# A minibinder for a VRR-NUC domain-containing protein

A phenylalanine on a target loop, with other aromatic and aliphatic side chains around it, marked this site on a VRR-NUC domain-containing protein from the Terrabacteria group. The binder was a helical protein of 94 residues. All structures and outcomes here were computed, and none was checked by experiment.

Target sequence: MREKTIEQKLVQAVKAKSGIAPKFVSPGFSGVPDRLILLPDGKCGFVEVKVPGGKPRPLQESRIRLLRRLGFLVFVLDDEIQIPHILSEIGGDSGGV

Starting binder: LPHLSDREIEESVAEAVRKLQEVFSIFGTGDLSREAIAEMKRIYDEMAALHRFFRRLRAADPERYRDAAGDIGALAKRAKALIRERERQRRAAQ

Computed backbone of the complex, before any changes:
Amino acid sequence: MREKTIEQKLVQAVKAKSGIAPKFVSPGFSGVPDRLILLPDGKCGFVEVKVPGGKPRPLQESRIRLLRRLGFLVFVLDDEIQIPHILSEIGGDSGGV
Amino acid sequence: LPHLSDREIEESVAEAVRKLQEVFSIFGTGDLSREAIAEMKRIYDEMAALHRFFRRLRAADPERYRDAAGDIGALAKRAKALIRERERQRRAAQ
């Protein structure tokens, strides 16, 4: 399964929950996750989409750790089966964000 | 207090997303200068003003504006977190 196919499924699943999933474009800040997820009621998270079995590169891991330390919800998505859980985490009561 | 169309509400959220992307872009340069921090703060101030406006709209019509007010607030909070981190890094570098 290709990264682009997983990303398309993510976008459609977000739309099905009445959200938006804009590409997150930040020139000059390499390694930032590709997608911002916005769900109703101010629910917000970042998703880095990878090919199946793919892992974040070291720079991406550093960025993910930084963002998580700052209080962002950040997920790595490499299998479409993860999508319902990721959106539940973003859209559910995350308690701290 | 105006009544915003659905499109105007959507455009306001999209604007807040673009502003957060701008803050990320400046943060990504690694620039510790006061000038870079001030630019991120200027963008944050615009996001905060938009959020305050949407909080007033939400107070008057919660069902119509709750989602957008929440989203804009969450995006502004993220911009502020990046600014605070750059300030911490600047202090650590003296």
């Amino acid at each position: 399964m290709r990264e682009k196919t997983i990303e398309q499924k993510l976008v459609q699943a977000v739309k099905a929950k009445s959200g938006i999933a804009p590409k997150f474009v930040s020139p000059g800040f390499s390694g930032v996750p590709d997608r911002l997820i916005l769900l109703p009621d101010g629910k917000c998270g970042f998703v880095e989409v990878k090919v199946p079995g793919g892992k974040p590169r070291p720079l991406q891991e550093s960025r993910i750790r930084l963002l998580r330390r700052l209080g962002f919800l950040v997920f790595v998505l490499d299998d479409e089966i993860q999508i319902p859980h990721i959106l539940s985490e973003i859209g559910g009561d995350s308690g701290g964000v | 207090l105006p009544h915003l169309s659905d499109r105007e509400i959507e455009e306001s959220v999209a604007e807040a997303v673009r502003k957060l992307q701008e803050v990320f872009s400046i943060f990504g340069t690694g620039d510790l200068s006061r000038e870079a921090i001030a630019e991120m703060k200027r963008i944050y101030d615009e996001m905060a003003a938009l959020h305050r406006f949407f909080r007033r709209l939400r107070a008057a019509d919660p069902e119509r504006y709750r989602d957008a007010a929440g989203d804009i607030g969450a995006l502004a909070k993220r911009a502020k977190a990046l600014i605070r981190e750059r300030e911490r890094q600047r202090r650590a570098a003296q």

In the starting model, the binder's first helix lay against the loop carrying target F24, V25, S26 and F29. Its third helix ran past target L38, the P40 to G42 stretch, and L70. Each candidate was made from the template, meaning the best design so far, and compared with it. Substitution positions always refer to the binder.

## V to Y at position 17

Introduced into the template, V to Y at position 17 produced a large loss in predicted binding. The valine, in the first helix, had rested against target L36. The candidate could not be docked reliably, so the tyrosine's contacts were unknown, but its ring may have been too bulky for the space.

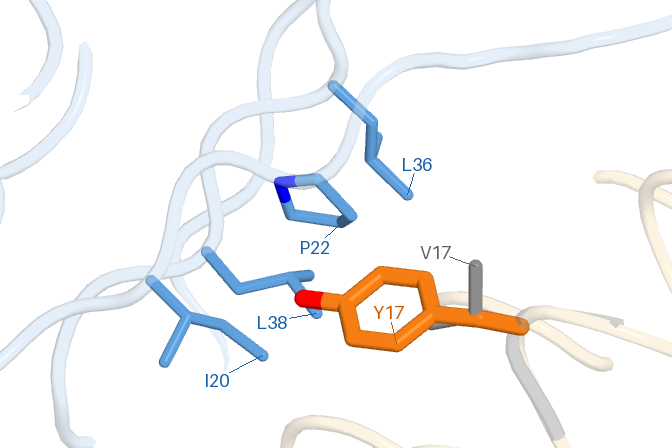
V to Y at position 17, overlaid on the template's pose, with the old side chain gray, the new one orange and target I20, P22, L36 and L38 blue. These views use one predicted model apiece and draw its polar contacts as dashes; the text counts only contacts that most of the models share.

## Q to E at position 21

The Q to E substitution at position 21 sharply reduced predicted affinity. The glutamine had lain against target F24 and V25 and hydrogen-bonded to the V25 backbone. No dependable complex emerged with glutamate. It has nearly the same shape but is charged and lacks the amide hydrogens, so it may have been unable to keep that bond.

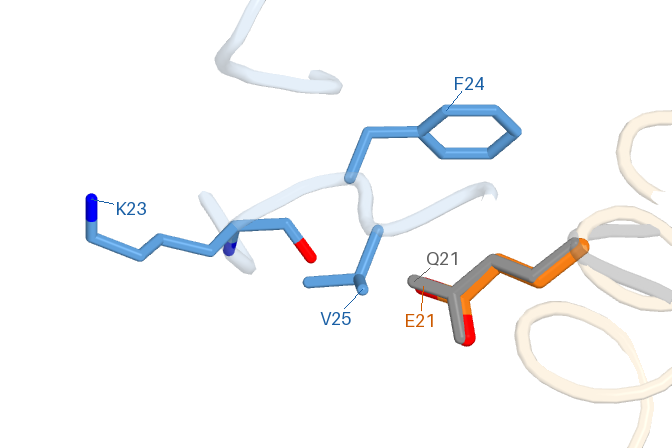
Q to E at position 21, overlaid on the template's pose beside target K23, F24 and V25.

## G to I at position 28

The binder was changed by G to I at position 28, and predicted binding was impaired. The glycine had only grazed target G28 and F29. Isoleucine reached target F29 and R63, its backbone hydrogen-bonded to R63, and binder T29 also met target F29. However, binder F24 lost touch with target F29, F46 and F72. The added bulk seemed to buy peripheral contacts at the cost of central ones.

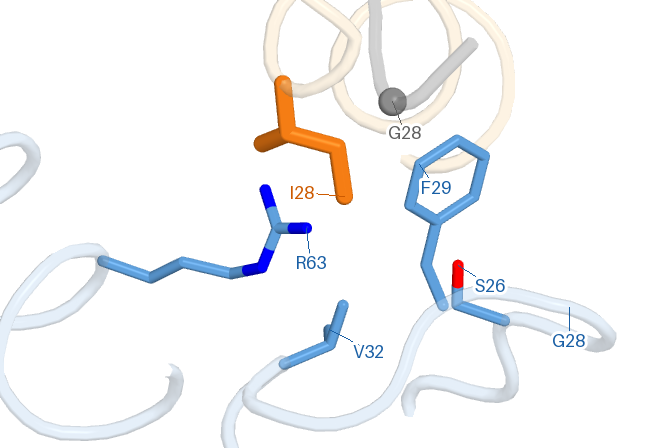
G to I at position 28, with target S26, G28, F29, V32 and R63.

## Q to Y at position 21

Following Q to Y at position 21, the modelled complex was much less stable, and the binder's placement was uncertain. A rigid aromatic ring probably could not reproduce the glutamine's fit against target F24 and V25 or its bond to the V25 backbone. Like glutamate, tyrosine removed the side-chain amide.

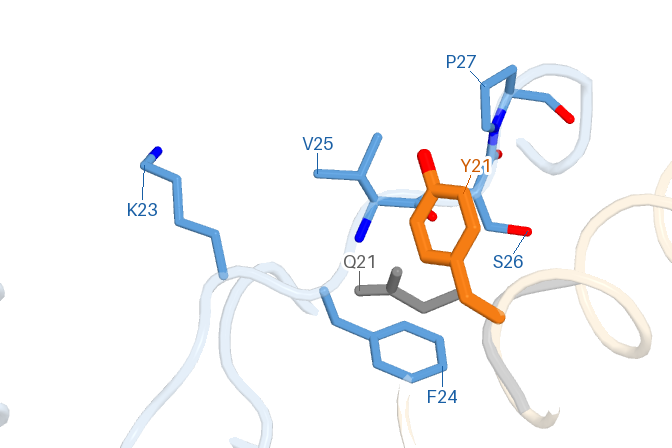
Q to Y at position 21, overlaid on the template's pose near target K23 through P27.

## G to P at position 28

The variant with G to P at position 28 was expected to bind far less strongly. No trustworthy arrangement was found. Proline lacks a backbone NH and restricts the chain, so it may have distorted this part of the first helix or crowded target G28 and F29, which the glycine had just brushed.

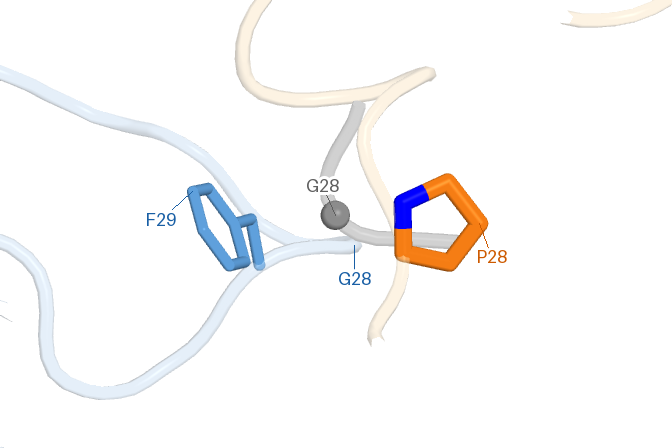
G to P at position 28, beside target G28 and F29.

## F to L at position 24 and S to N at position 25

Together, F to L at position 24 and S to N at position 25 produced a large loss in predicted binding. Binder F24 had nestled among target F24, F29, V32, F46, L67 and F72, while the backbone of binder S25 bonded to target S26. The candidate had no reliable docking, and this pair alone could not show which substitution was responsible.

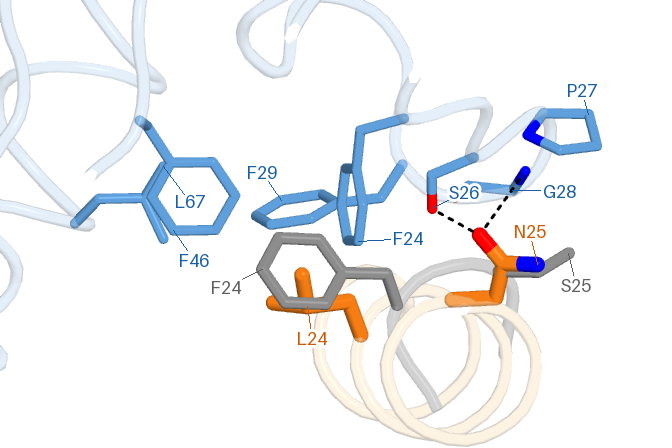
F to L at position 24 and S to N at position 25, with target F24, S26, F29, F46 and L67.

## F to M at position 24

The F to M substitution at position 24 greatly reduced predicted affinity, leaving the binding geometry unresolved. Methionine is hydrophobic, but it is slender and flexible. It probably could not replace a broad, flat ring in a pocket lined with the target's own phenylalanines.

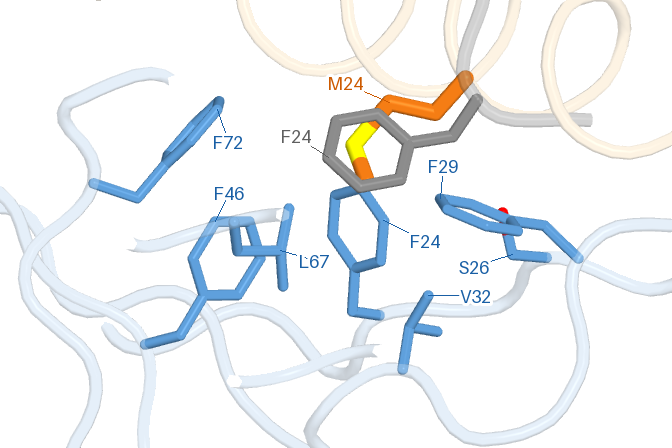
F to M at position 24, among target F24, F29, V32, F46, L67 and F72.

## V to A at position 17

With V to A at position 17, predicted binding was impaired. Alanine made no consistent contact with the target, whereas valine had reached target L36. Taken with the tyrosine result, this suggested that the position suited a medium-sized hydrophobic side chain.

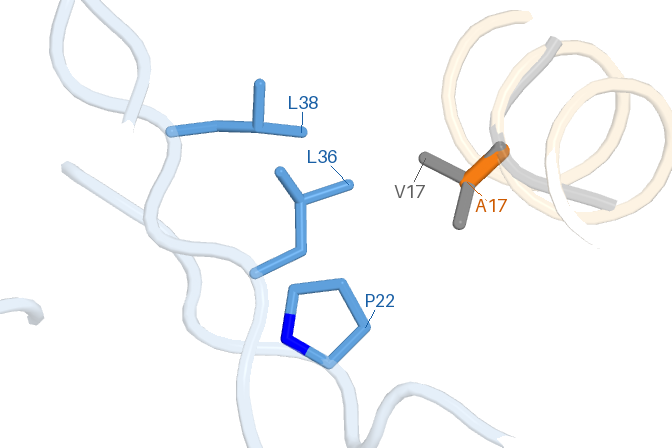
V to A at position 17, near target P22, L36 and L38.

## S to I at position 25 and G to A at position 70

Following S to I at position 25 and G to A at position 70, the computed complex was far less stable. The serine had bonded through its backbone to target S26, and the glycine, in the third helix, had skimmed target G42. Both substitutions added bulk close to the target, so either might have caused crowding. No credible complex was available to distinguish them.

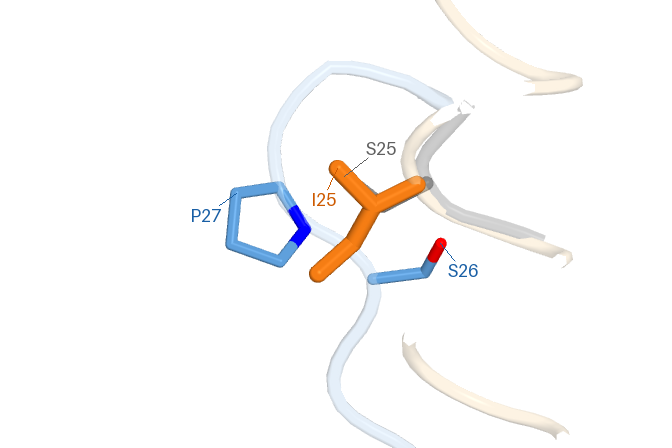
S to I at position 25, overlaid on the template's pose beside target S26 and P27.

## E to Q at position 85

The variant with E to Q at position 85 was predicted to bind much less strongly, and it could not be placed with confidence. The glutamate, in the third helix, had formed a salt bridge with target R69 and leaned on target L70. Losing its charge may have mattered, especially with binder R88 also near that arginine.

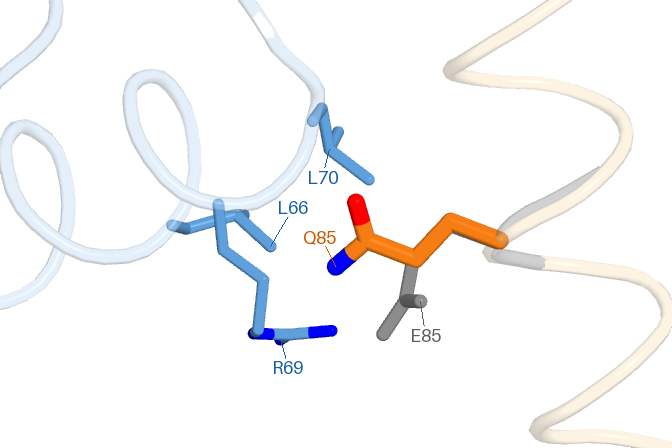
E to Q at position 85, overlaid on the template's pose near target L66, R69 and L70.

## F to L at position 24

Introduced alone, F to L at position 24 produced a large loss in predicted binding, again without a settled docking. It was therefore sufficient for such a loss without asparagine at position 25. Like methionine, leucine kept the hydrophobic character but gave up the ring, suggesting that the target's aromatic pocket was selective for size and shape.

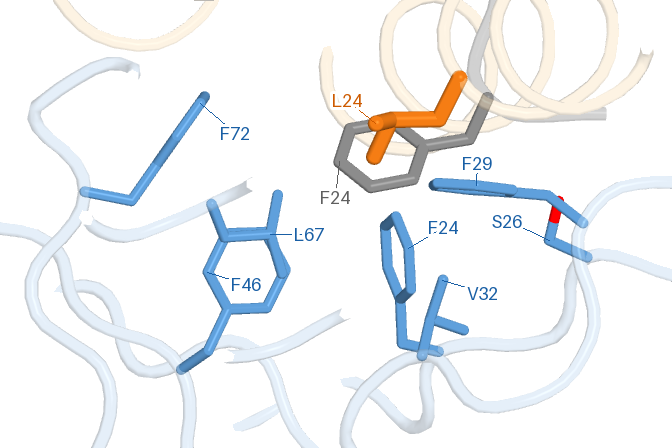
F to L at position 24, among target F24, F29, V32, F46, L67 and F72.

## D to T at position 71

The D to T substitution at position 71 greatly enhanced predicted affinity. The aspartate, in the third helix, had hydrogen-bonded to the backbone of target G42. Threonine gave up that bond and settled against target L38, while binder L75 lost its firm contact with the same leucine. A neutral side chain with a methyl group probably suited this hydrophobic surface better than a carboxylate, which is costly to shield from water. This candidate became the template.

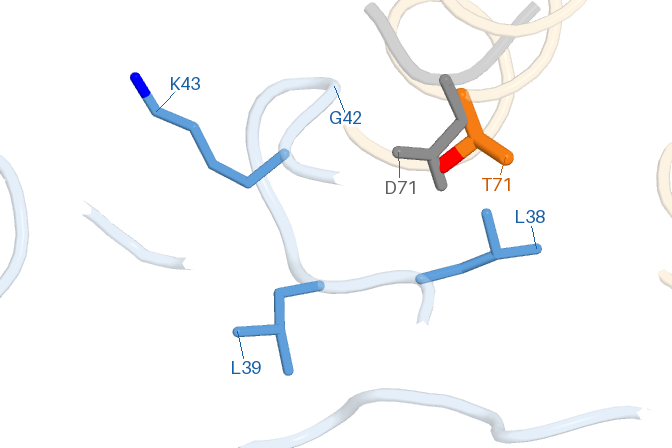
D to T at position 71, with target L38, L39, G42 and K43.

## S to A at position 25

The binder, now carrying T71, was changed by S to A at position 25, and predicted binding weakened. In this template the serine bonded to target S26 through both its backbone and its side chain. Alanine kept only the backbone bond, pointing to a useful role for the hydroxyl.

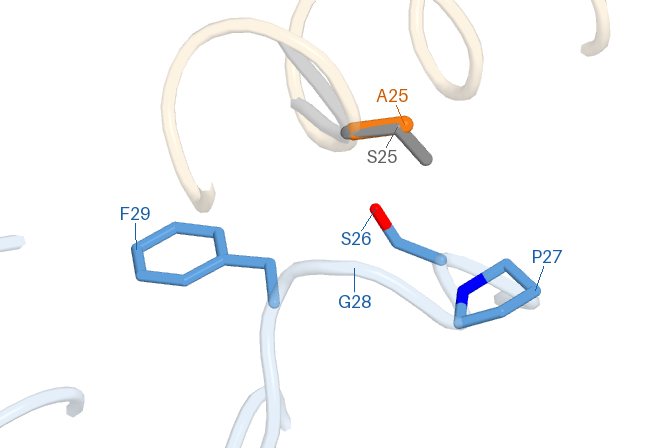
S to A at position 25, beside target S26, P27, G28 and F29.

## L to E at position 20 and S to Y at position 25

Following L to E at position 20 and S to Y at position 25, the modelled complex was much less stable and had no well-defined arrangement. Glutamate put a charge where leucine had covered target F24. Tyrosine put a large ring where serine had bonded to target S26. Either could have been damaging, and their effects were not separated.

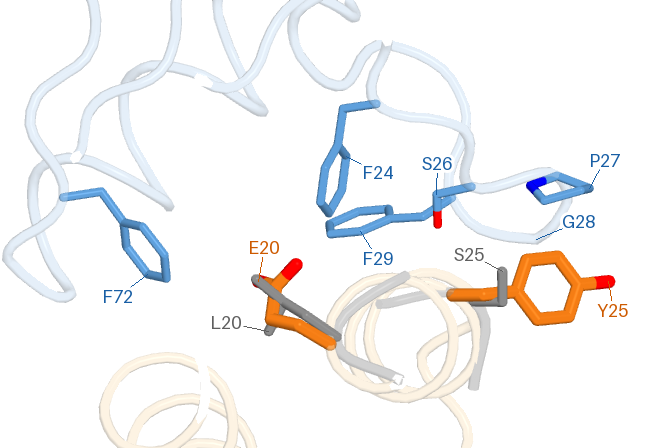
L to E at position 20 and S to Y at position 25, overlaid on the template's pose near target F24, S26, F29 and F72.

## F to M at position 24 and L to I at position 75

The variant with F to M at position 24 and L to I at position 75 was expected to bind far less strongly. Methionine still touched target F24, F29 and F46 but no longer reached V32, L67 or F72. Isoleucine met target L38, which the leucine had only brushed. Binder Q21 gained a bond to the target K23 backbone and lost its nonpolar contact with V25. An underfilled pocket fitted the earlier methionine result, although the isoleucine's own effect remained unknown.

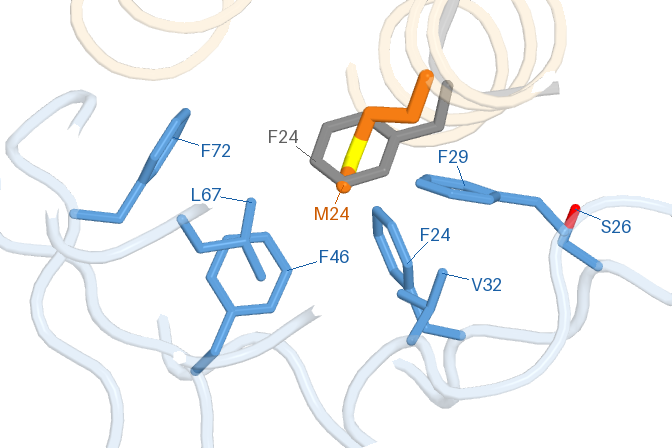
F to M at position 24, with target F24, S26, F29, V32, F46, L67 and F72.

## Q to F at position 21 and G to Y at position 28

Introduced into the template, Q to F at position 21 and G to Y at position 28 produced a large loss in predicted binding. No convincing complex was obtained. Phenylalanine removed the amide that had bonded to the target V25 backbone, and tyrosine added bulk beside target G28 and F29. Both echoed earlier unfavorable changes, but neither was tested alone.

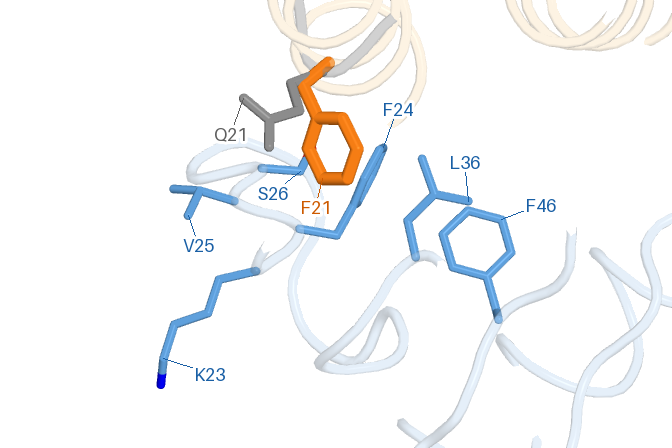
Q to F at position 21, overlaid on the template's pose near target K23 through S26, L36 and F46.

## D to H at position 67 and T to Y at position 71

The paired substitutions D to H at position 67 and T to Y at position 71 enhanced predicted affinity. Histidine kept the aspartate's contact with target P40 while removing a negative charge near target D41. Tyrosine extended the threonine's contact with target L38 to include I20 and L39, and hydrogen-bonded to the target S18 backbone.

Elsewhere, binder L75 regained target L38, binder A81 met target F72, and the backbone of binder Q21 bonded to target S26. Reduced repulsion and broader hydrophobic coverage could both have helped, so neither substitution could take sole credit. Both were carried forward.

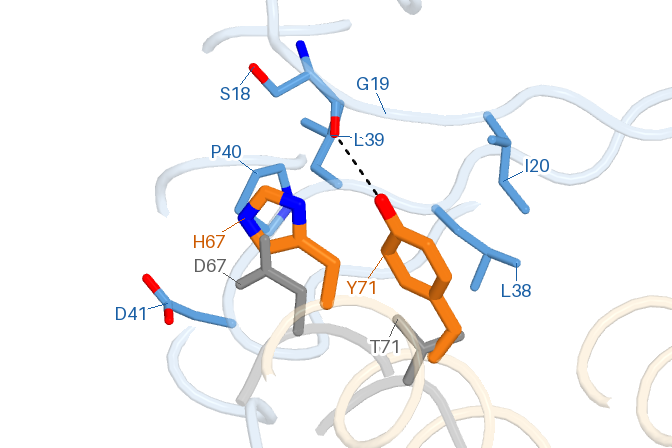
D to H at position 67 and T to Y at position 71, with target S18 through I20 and L38 through D41.

## The final design

The best design overall differed from the start by H67 and Y71. Its interface was modelled with confidence, and its predicted binding was far better than that of the starting binder.

Final sequence: LPHLSDREIEESVAEAVRKLQEVFSIFGTGDLSREAIAEMKRIYDEMAALHRFFRRLRAADPERYRHAAGYIGALAKRAKALIRERERQRRAAQ

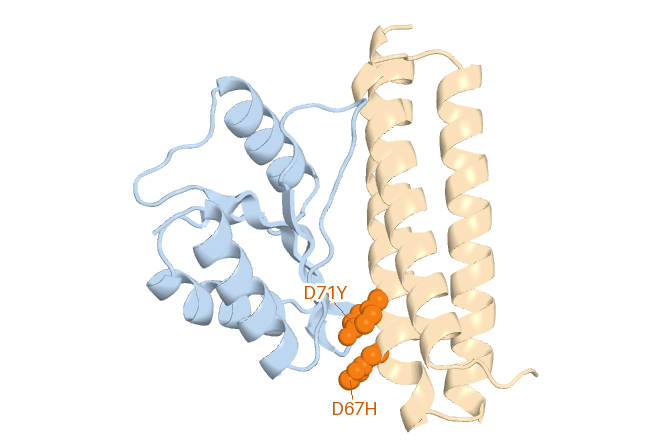
The whole final complex, with the target pale blue, the binder pale orange and the side chains that differ from the start as orange spheres.

## What the target wanted from a binder

On the first helix, the predictions favored phenylalanine at position 24, filling the pocket formed by target F24, F29, V32, F46, L67 and F72. Binder L20 and F27 flanked it with further hydrophobic contacts. The neighboring target loop was best matched by a glutamine amide at position 21 and a small serine hydroxyl at 25. Glycine was preferred at 28 and valine at 17, where it finally rested on target P22.

On the third helix, the predictions favored an uncharged side chain at position 71 able to cover target L38. The best combination was tyrosine there with histidine at 67. Binder R66 and R78 formed salt bridges with target D41 and D93. Glutamate was preferred to glutamine at 85, although the final model kept only its contact with target L70, leaving the role of its charge uncertain.

The predictions argued against leucine or methionine at 24, losing the amide at 21 or the hydroxyl at 25, adding bulk or proline at 28, and a much larger or smaller residue at 17. They also disfavored aspartate at 71, beside the target's hydrophobic strand, and possibly at 67, next to target D41.